The target is a phage head-tail adapter protein from Clostridia.

Target sequence: MLFKDTIELVSVITTKDEDGFPVTTEIKRQVFADKKSVRQSEFYQAALQNINLELMFDVRTVDYQEEKLLDYEGKRYKIVRTYDKDGEMTELICSRLESW

Starting antibody Fv, with heavy (HC) and light (LC) chains each numbered sequentially: VH: QVQLVQSGGEVKKPGASVKVSCKASGYTFTSYLISWVRQAPGQGLEWMGWINPNSGNTNYEQKFQGRVTMTTDTSTGTAYMELRSLTSDDTAVYYCARGIQKYDGNYPDAGLGVWGQGTTVTVSS VL: DIQLTQSPDSLAVSLGERATINCKSSQSLDNVYVDKNLLAWYQQKPGQPPKLLIYWASDRLSGVPDRFSGSGSGTDFTLTISSLQAEDVAVYYCQQGLSKPVTFGGGTKVDIK

The predicted pose of the binder on its target:
Amino acid sequence: MLFKDTIELVSVITTKDEDGFPVTTEIKRQVFADKKSVRQSEFYQAALQNINLELMFDVRTVDYQEEKLLDYEGKRYKIVRTYDKDGEMTELICSRLESW
Amino acid sequence: QVQLVQSGGEVKKPGASVKVSCKASGYTFTSYLISWVRQAPGQGLEWMGWINPNSGNTNYEQKFQGRVTMTTDTSTGTAYMELRSLTSDDTAVYYCARGIQKYDGNYPDAGLGVWGQGTTVTVSS
Amino acid sequence: DIQLTQSPDSLAVSLGERATINCKSSQSLDNVYVDKNLLAWYQQKPGQPPKLLIYWASDRLSGVPDRFSGSGSGTDFTLTISSLQAEDVAVYYCQQGLSKPVTFGGGTKVDIK
Repeated sequence: MLFKDTIELVSVITTKDEDGFPVTTEIKRQVFADKKSVRQSEFYQAALQNINLELMFDVRTVDYQEEKLLDYEGKRYKIVRTYDKDGEMTELICSRLESW
Repeated sequence: QVQLVQSGGEVKKPGASVKVSCKASGYTFTSYLISWVRQAPGQGLEWMGWINPNSGNTNYEQKFQGRVTMTTDTSTGTAYMELRSLTSDDTAVYYCARGIQKYDGNYPDAGLGVWGQGTTVTVSS
Repeated sequence: DIQLTQSPDSLAVSLGERATINCKSSQSLDNVYVDKNLLAWYQQKPGQPPKLLIYWASDRLSGVPDRFSGSGSGTDFTLTISSLQAEDVAVYYCQQGLSKPVTFGGGTKVDIK
């Protein structure tokens, strides 16, 4: 399979500072991915639940560590659902994350 | 030690404006949002909005849009909230408050951990 | 806007007994970025500003006595005072920080029976 894109898989860890306040730190891992369109049936089902799916990515299953977020082309996405296609490839189904 | 100290109480007539100050100390002023929260006598807490002292960007609750202006002076570490066209319904204690986390546009703050002492604004004829 | 409904509006509890305050949100407060529910609990005594007790639904701020605990997820949250002390007489507020505008519950007054 030919990977045409890269994504950054994002994990967030929380620690506390010396005063006991929460501190968050991002850990990003760049992986190869193949960008795909969201299937019409999945888009419709998600829209009924007010979830606007935008993108899908195929990644190697060994590269995916159950992250909930990814960055692609300067935008952040939530990984709404995953499918293990064949034990070698995992499909990441994404919606855009609202900024604060 | 982190501290927010507000200006003194004020008595205003309907139609006037009030500007409350909030002097921050003990931390990097530009790293945290400042929220303004008010409380009418015997009532609950009402969020008015926040300001990002680093950018000057504001976010106001819809009810206050057009009547409120939040500003900061980064050289003194002071936040300001001005409320215009006062009515008796604006009689309240006004608080400034800071979050417990540095501002990060990717997620909301976990809570308001540092509060000023409050400024009583009384609007009466 | 996310509405928070606290119950009860007031309660009276004997010293040393358990006080339980509920907060119900009109929407789930789960935040995927931090994997936490963005609900906070505040205590307010007369003439004082609110004091943050609990953030992320269940995390106690440093210096808050361990008799205060928060629990719940999604839309249903609880503040528990395991053994009420005289200094715990106050009004308690929940607050959501997930969505703008930030909103508070209506408050729960806790008194000694």

All structures and outcomes described here are computed predictions, and none has been verified by experiment.

## Round 1: LC K100L

LC Lys100, in CDR-L3, rests against target Trp100. From what the model says, K100L likely has no effect on binding, and it is not kept. Leucine meets the same ring, suggesting that the contact needs the hydrocarbon part of lysine more than its charge.

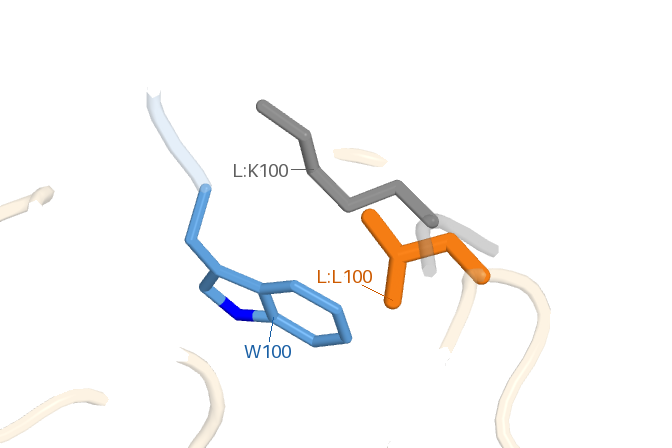
LC K100L beside target Trp100, with the old side chain gray, the new one orange and target residues blue. The close-ups each come from a single predicted structure, whose polar contacts are dashed; some don't hold up in repeat predictions, and the text doesn't count them.

## Round 2: LC Y33T and G97L

LC Tyr33, in CDR-L1, lies against target Val12, Glu26 and Leu69 and hydrogen-bonds to Glu26, while LC Gly97 grazes target Trp100. Once Y33T and G97L are in the sequence, predicted affinity is far lower, and both are dropped. The variant has no reliable placement on the target. Threonine may lack tyrosine's reach, or leucine may crowd the tryptophan.

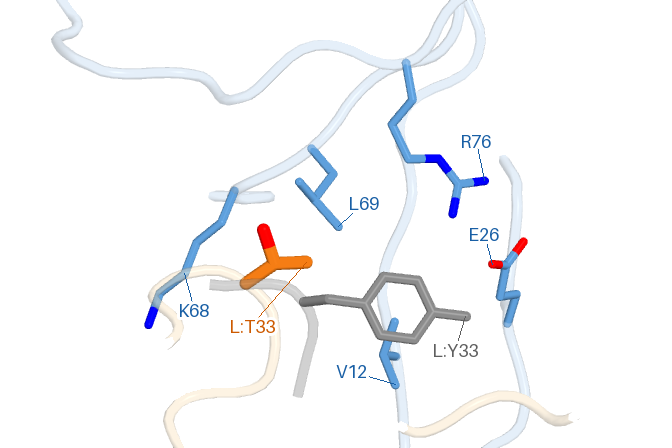
LC Y33T, laid onto the earlier design's pose, near target Val12, Glu26 and Leu69.

## Round 3: HC Y103M, LC V32Y and Y55I

HC Tyr103 brushes target Trp100, LC Val32 sits against target Lys68, Leu69 and Lys78, and framework residue LC Tyr55 meets target Pro22. The model reports severely impaired binding for the three changes, which are discarded. The resulting structure is too uncertain to interpret, although added bulk at LC 32 and the lost ring at LC 55 are both plausible causes.

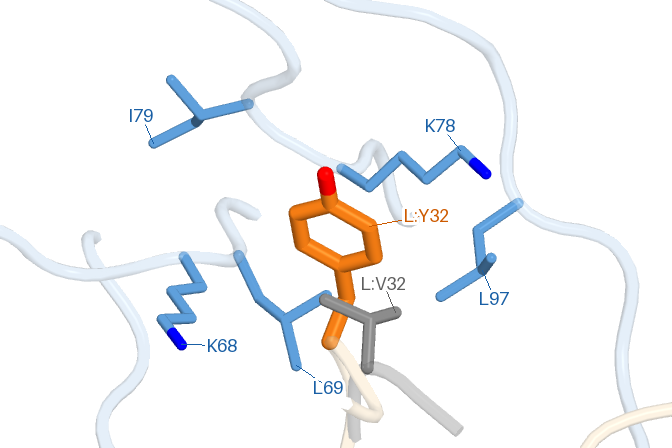
LC V32Y near target Lys68, Leu69 and Lys78.

## Round 4: LC N31D

LC Asn31 makes no consistent contact with the target. With N31D, the binder likely ranks alongside the best design so far, which stays in place. Aspartate also finds no steady partner, so its charge presumably has little to act on.

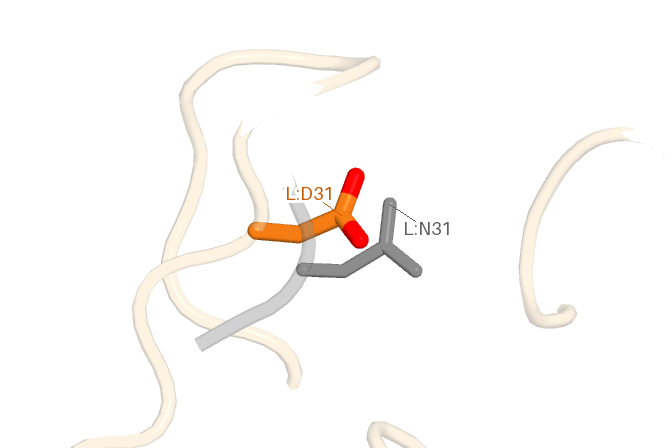
LC N31D, with no target residue close enough to be drawn.

## Round 5: LC Y33Q, Y55R and L98F

LC Tyr33 contacts target Val12, Glu26 and Leu69, LC Tyr55 contacts target Pro22, and LC Leu98 skims target Trp100. In this binder, the three changes are predicted to reduce binding sharply, and none is retained. No dependable binding arrangement emerges. Replacing two rings with flexible polar side chains may strip away hydrophobic contact, but the individual effects cannot be separated.

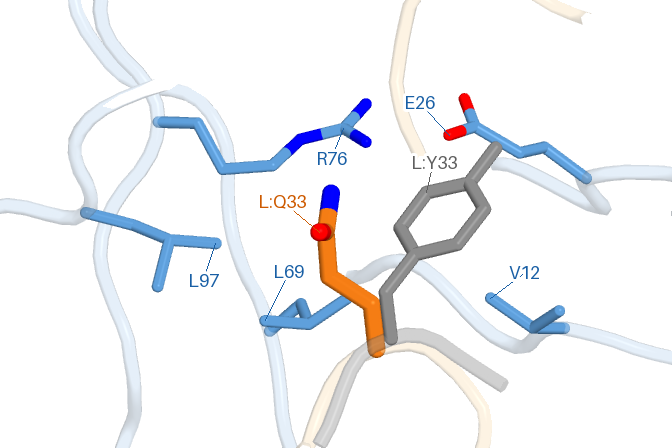
LC Y33Q near target Val12, Glu26 and Leu69.

## Round 6: HC Y103P and Y107G

In CDR-H3, HC Tyr103 lightly touches target Trp100, and HC Tyr107 lies against target Thr24 and hydrogen-bonds to it. Predicted affinity for the pair comes out about level, so the starting design stands. HC Pro103 has no steady contact, and HC Gly107 only grazes target Trp100. The bond to Thr24 therefore appears dispensable.

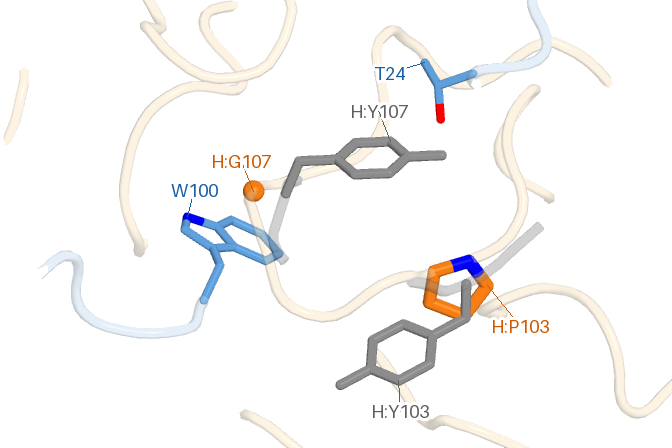
HC Y107G and Y103P near target Thr24 and Trp100.

## Round 7: LC L98H

LC Leu98 is at the edge of target Trp100. According to the model, L98H likely leaves binding unaffected, and it is not adopted. Histidine makes similarly faint contact, while LC Val32 loses touch with target Lys78. This side chain is probably too peripheral to matter much.

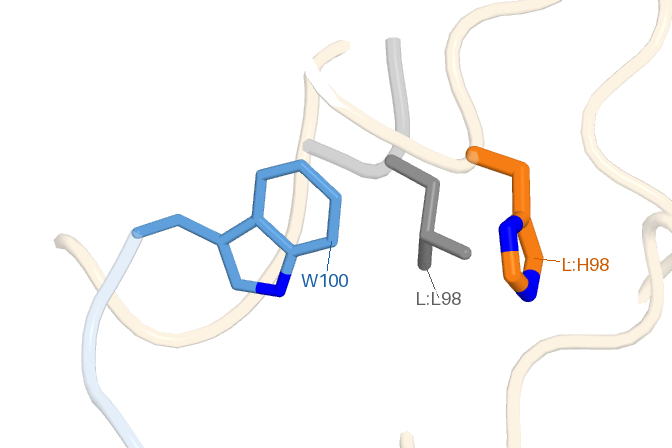
LC L98H beside target Trp100.

## Round 8: HC R98S, LC Y33H and S62T

HC Arg98 grazes target Phe21, LC Ser62 grazes target Asp19 and Gly20, and LC Tyr33 holds its place against target Val12, Glu26 and Leu69. Once all three changes are made, expected affinity is much lower, and they are set aside. The model cannot place the variant with confidence. Histidine may be too short and polar to stand in for tyrosine, though losing the arginine could also disturb the base of CDR-H3.

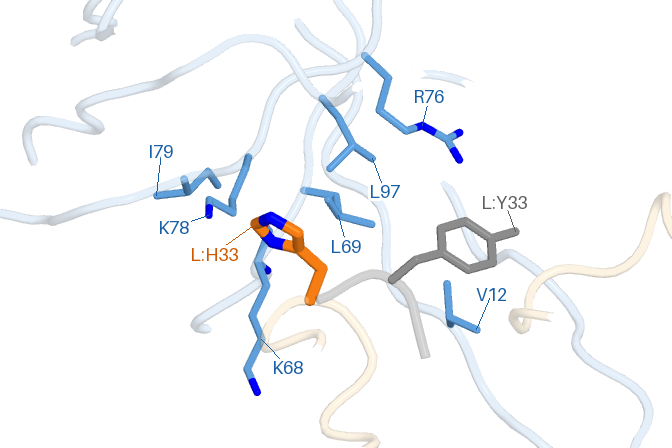
LC Y33H, laid onto the earlier design's pose, near target Val12, Lys68 and Leu69.

## Round 9: HC Y107L

HC Tyr107 contacts target Thr24 through both its ring and a hydrogen bond. The model's output for Y107L is improved binding, making this the best design so far. Leucine only brushes target Thr24 and Trp100, but LC Val102 now meets Trp100. A medium-sized hydrophobic residue may let the loops settle around the tryptophan. Simply removing the ring seems insufficient, since glycine, paired with HC Y103P, brought no predicted gain.

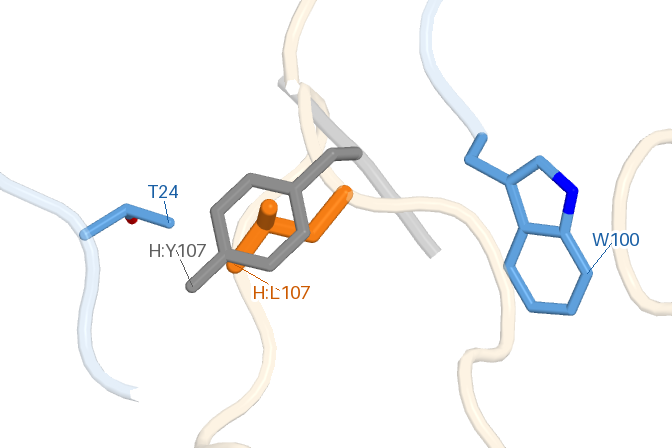
HC Y107L near target Thr24 and Trp100.

## Round 10: LC Y55S

LC Tyr55 rests against target Pro22. With Y55S, the binder likely ranks far below the best design so far, so tyrosine stays. Serine makes no steady contact, and HC Gln101 also loses its packing against Pro22. Aromatic rings stack well on proline, and this one probably supports the neighboring contact too. Its loss may have contributed in rounds 3 and 5.

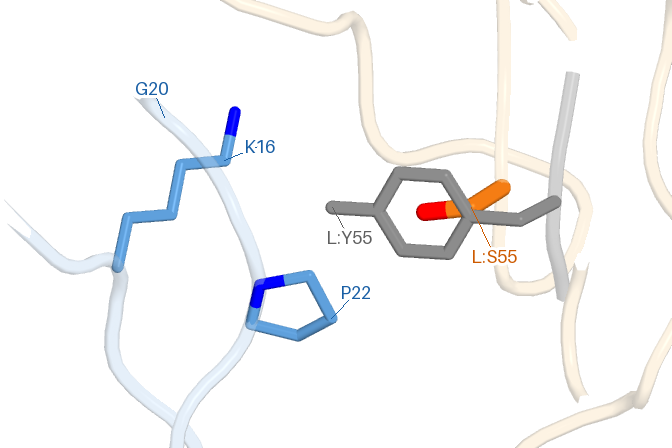
LC Y55S near target Lys16, Gly20 and Pro22.

## Round 11: HC G105E and LC D30Y

HC Gly105 forms a backbone-to-backbone hydrogen bond with target Trp100, whereas LC Asp30 has no regular partner. In this binder, the two changes boost predicted binding, and both join HC Y107L. HC Glu105 preserves the backbone bond, LC Tyr30 hydrogen-bonds to target Lys68, and the backbone of LC Gly97 gains a bond to target Trp100. The added bonds could explain the gain, but neither change can be credited alone.

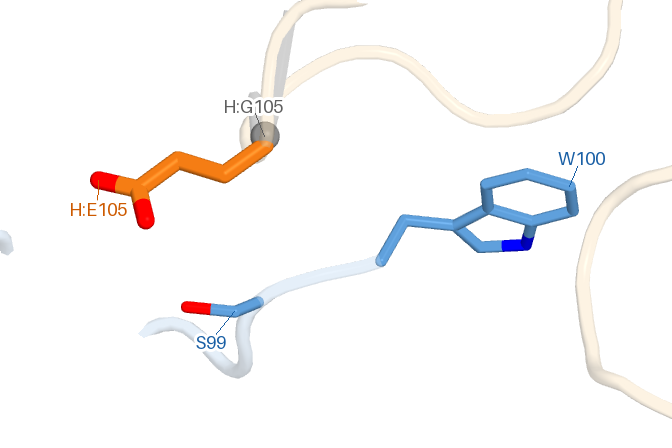
HC G105E near target Ser99 and Trp100.

## Round 12: LC G97H

LC Gly97 now hydrogen-bonds to target Trp100 through its backbone. The computed affinity for G97H is lower, and glycine is retained. Histidine lies against the tryptophan, but the bond disappears, as do the backbone bond from LC Leu98 and the contact from HC Asp109 to that residue. A bulky side chain here probably displaces the tryptophan, which would also fit the result with leucine in round 2.

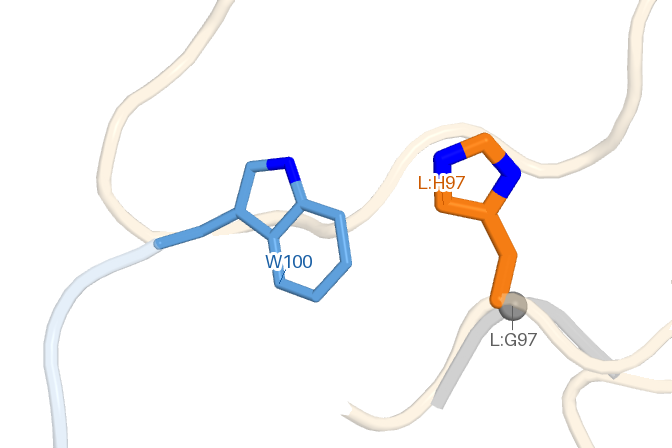
LC G97H beside target Trp100.

## Round 13: HC Q101T, D104N and N106Y

HC Gln101 lies against target Pro22 and hydrogen-bonds to its backbone, and HC Asp104 has no steady contact. HC Asn106 by now only skims target Glu26, Arg76 and Leu97. From what the model says, the three changes likely enhance binding, and all are carried forward.

HC Thr101 stays against Pro22, HC Asn104 brushes target Thr24 and Trp100, and HC Tyr106 spreads across target Arg76, Leu97 and Glu98. HC Leu33 and Tyr103 close against Trp100, and HC Glu105 hydrogen-bonds to target Ser99. In exchange, Trp100 loses its hydrogen bonds with HC Tyr103 and LC Gly97 and its contact with LC Val102. The new ring suits leucine and the long stems of arginine and glutamate, although its contribution is not isolated.

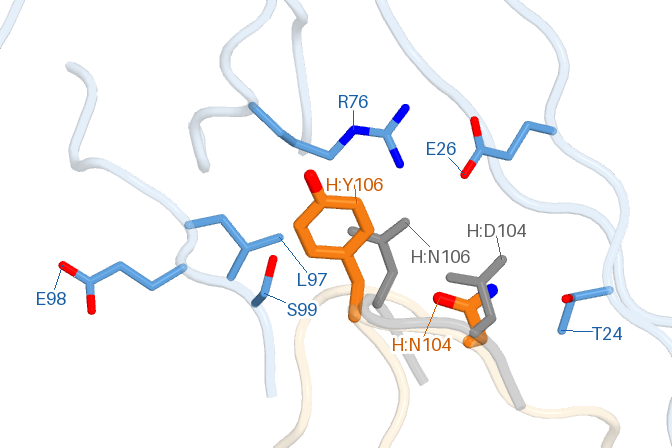
HC N106Y and D104N near target Thr24, Arg76, Leu97 and Glu98.

## Round 14: HC G113R and LC V32R

HC Gly113 grazes target Phe21, and LC Val32 nestles among target Lys68, Leu69, Lys78 and Leu97. Once both arginines are in the sequence, predicted affinity is far lower, and neither is kept. HC Arg113 meets Phe21, but HC Val114 loses that contact. LC Arg32 keeps only Lys78 and bonds to the backbone of target Ile79. HC Tyr103 also loses target Trp100, and HC Glu105 its bond to target Ser99. Like tyrosine earlier, arginine may be too large for LC 32, and it puts positive charge near lysines, but either change could be responsible.

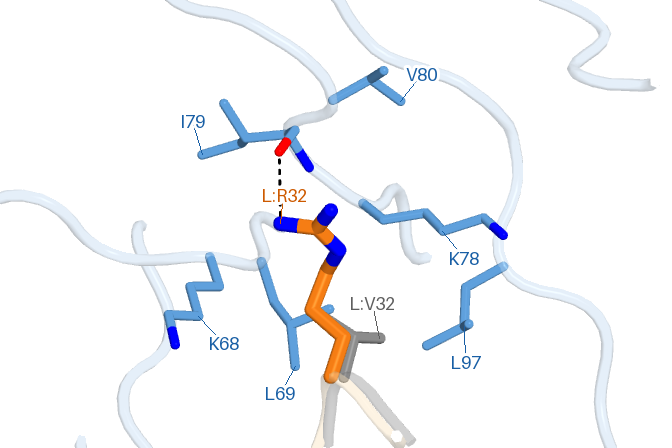
LC V32R near target Lys68, Leu69, Lys78 and Ile79.

## Round 15: HC V114L, LC Y33M and W56Y

HC Val114 contacts target Phe21, and LC Trp56 covers target Thr14 and Pro22. LC Tyr33 spans target Val12, Thr24, Glu26 and Leu69, with its hydrogen bond to Glu26. The model returns greatly impaired binding for these changes, which are dropped.

HC Leu114 has no steady contact, LC Met33 retains only Val12 and Leu69, and LC Tyr56 merely grazes Thr14. HC Tyr103 regains a bond to the backbone of target Trp100, but the HC Leu33 contact with Trp100, the HC Glu105 bond to target Ser99 and the LC Val32 contact with Leu69 are lost. All three positions lose contact, so the cost may be shared.

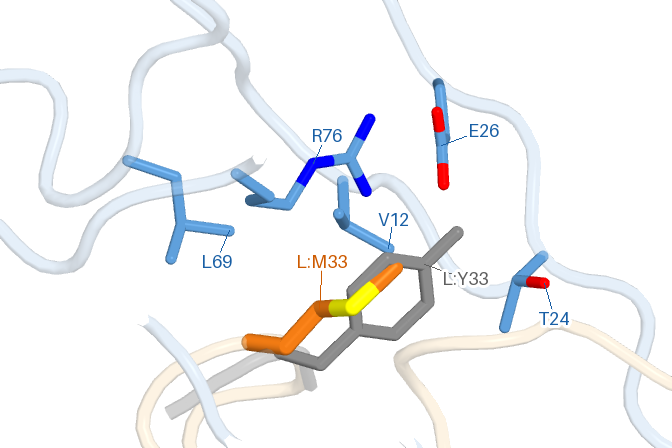
LC Y33M near target Val12, Thr24, Glu26 and Leu69.

## What the predictions favor

The best design overall comes from round 13 and carries HC Q101T, D104N, G105E, N106Y and Y107L with LC D30Y. It is predicted to bind far better than the starting design, with a confidently modelled interface.

Final sequence: VH: QVQLVQSGGEVKKPGASVKVSCKASGYTFTSYLISWVRQAPGQGLEWMGWINPNSGNTNYEQKFQGRVTMTTDTSTGTAYMELRSLTSDDTAVYYCARGITKYNEYLPDAGLGVWGQGTTVTVSS VL: DIQLTQSPDSLAVSLGERATINCKSSQSLYNVYVDKNLLAWYQQKPGQPPKLLIYWASDRLSGVPDRFSGSGSGTDFTLTISSLQAEDVAVYYCQQGLSKPVTFGGGTKVDIK

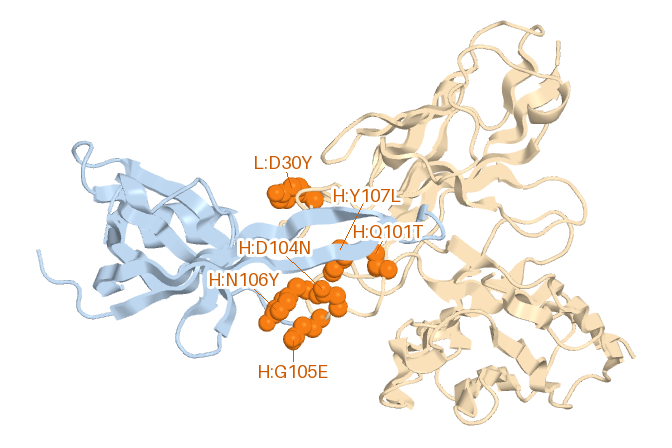
The final complex, with the target pale blue, the binder pale orange and side chains that differ from the start as orange spheres.

The predictions favor enclosing target Trp100 with hydrophobic surface, supplied by HC Leu33, Trp50, Tyr103 and Pro108 and the stem of LC Lys100. HC Glu105 adds hydrogen bonds to the Trp100 backbone and to target Ser99. Nearby, the model prefers leucine to tyrosine at HC 107 and glycine to histidine at LC 97, and a tyrosine at HC 106 covers target Arg76, Leu97 and Glu98.

Target Phe21 and Pro22 call for aromatic and aliphatic partners: LC Tyr55, Trp56 and Leu61, and HC Ile100, Thr101 and Val114. The evidence is clearest for LC Tyr55, whose replacement by serine alone carries a large predicted cost.

Around target Leu69, the predictions favor a compact hydrophobic residue at LC 32, an acid at LC 35 to pair with target Lys68, and tyrosine at LC 33 to cover the hydrophobic surface while bonding to target Glu26. Every variant altering LC 32 or 33 fares much worse in the model, though always with other changes present. The main things to avoid appear to be losing the rings at LC 33 and 55 and adding bulk at LC 32 or 97.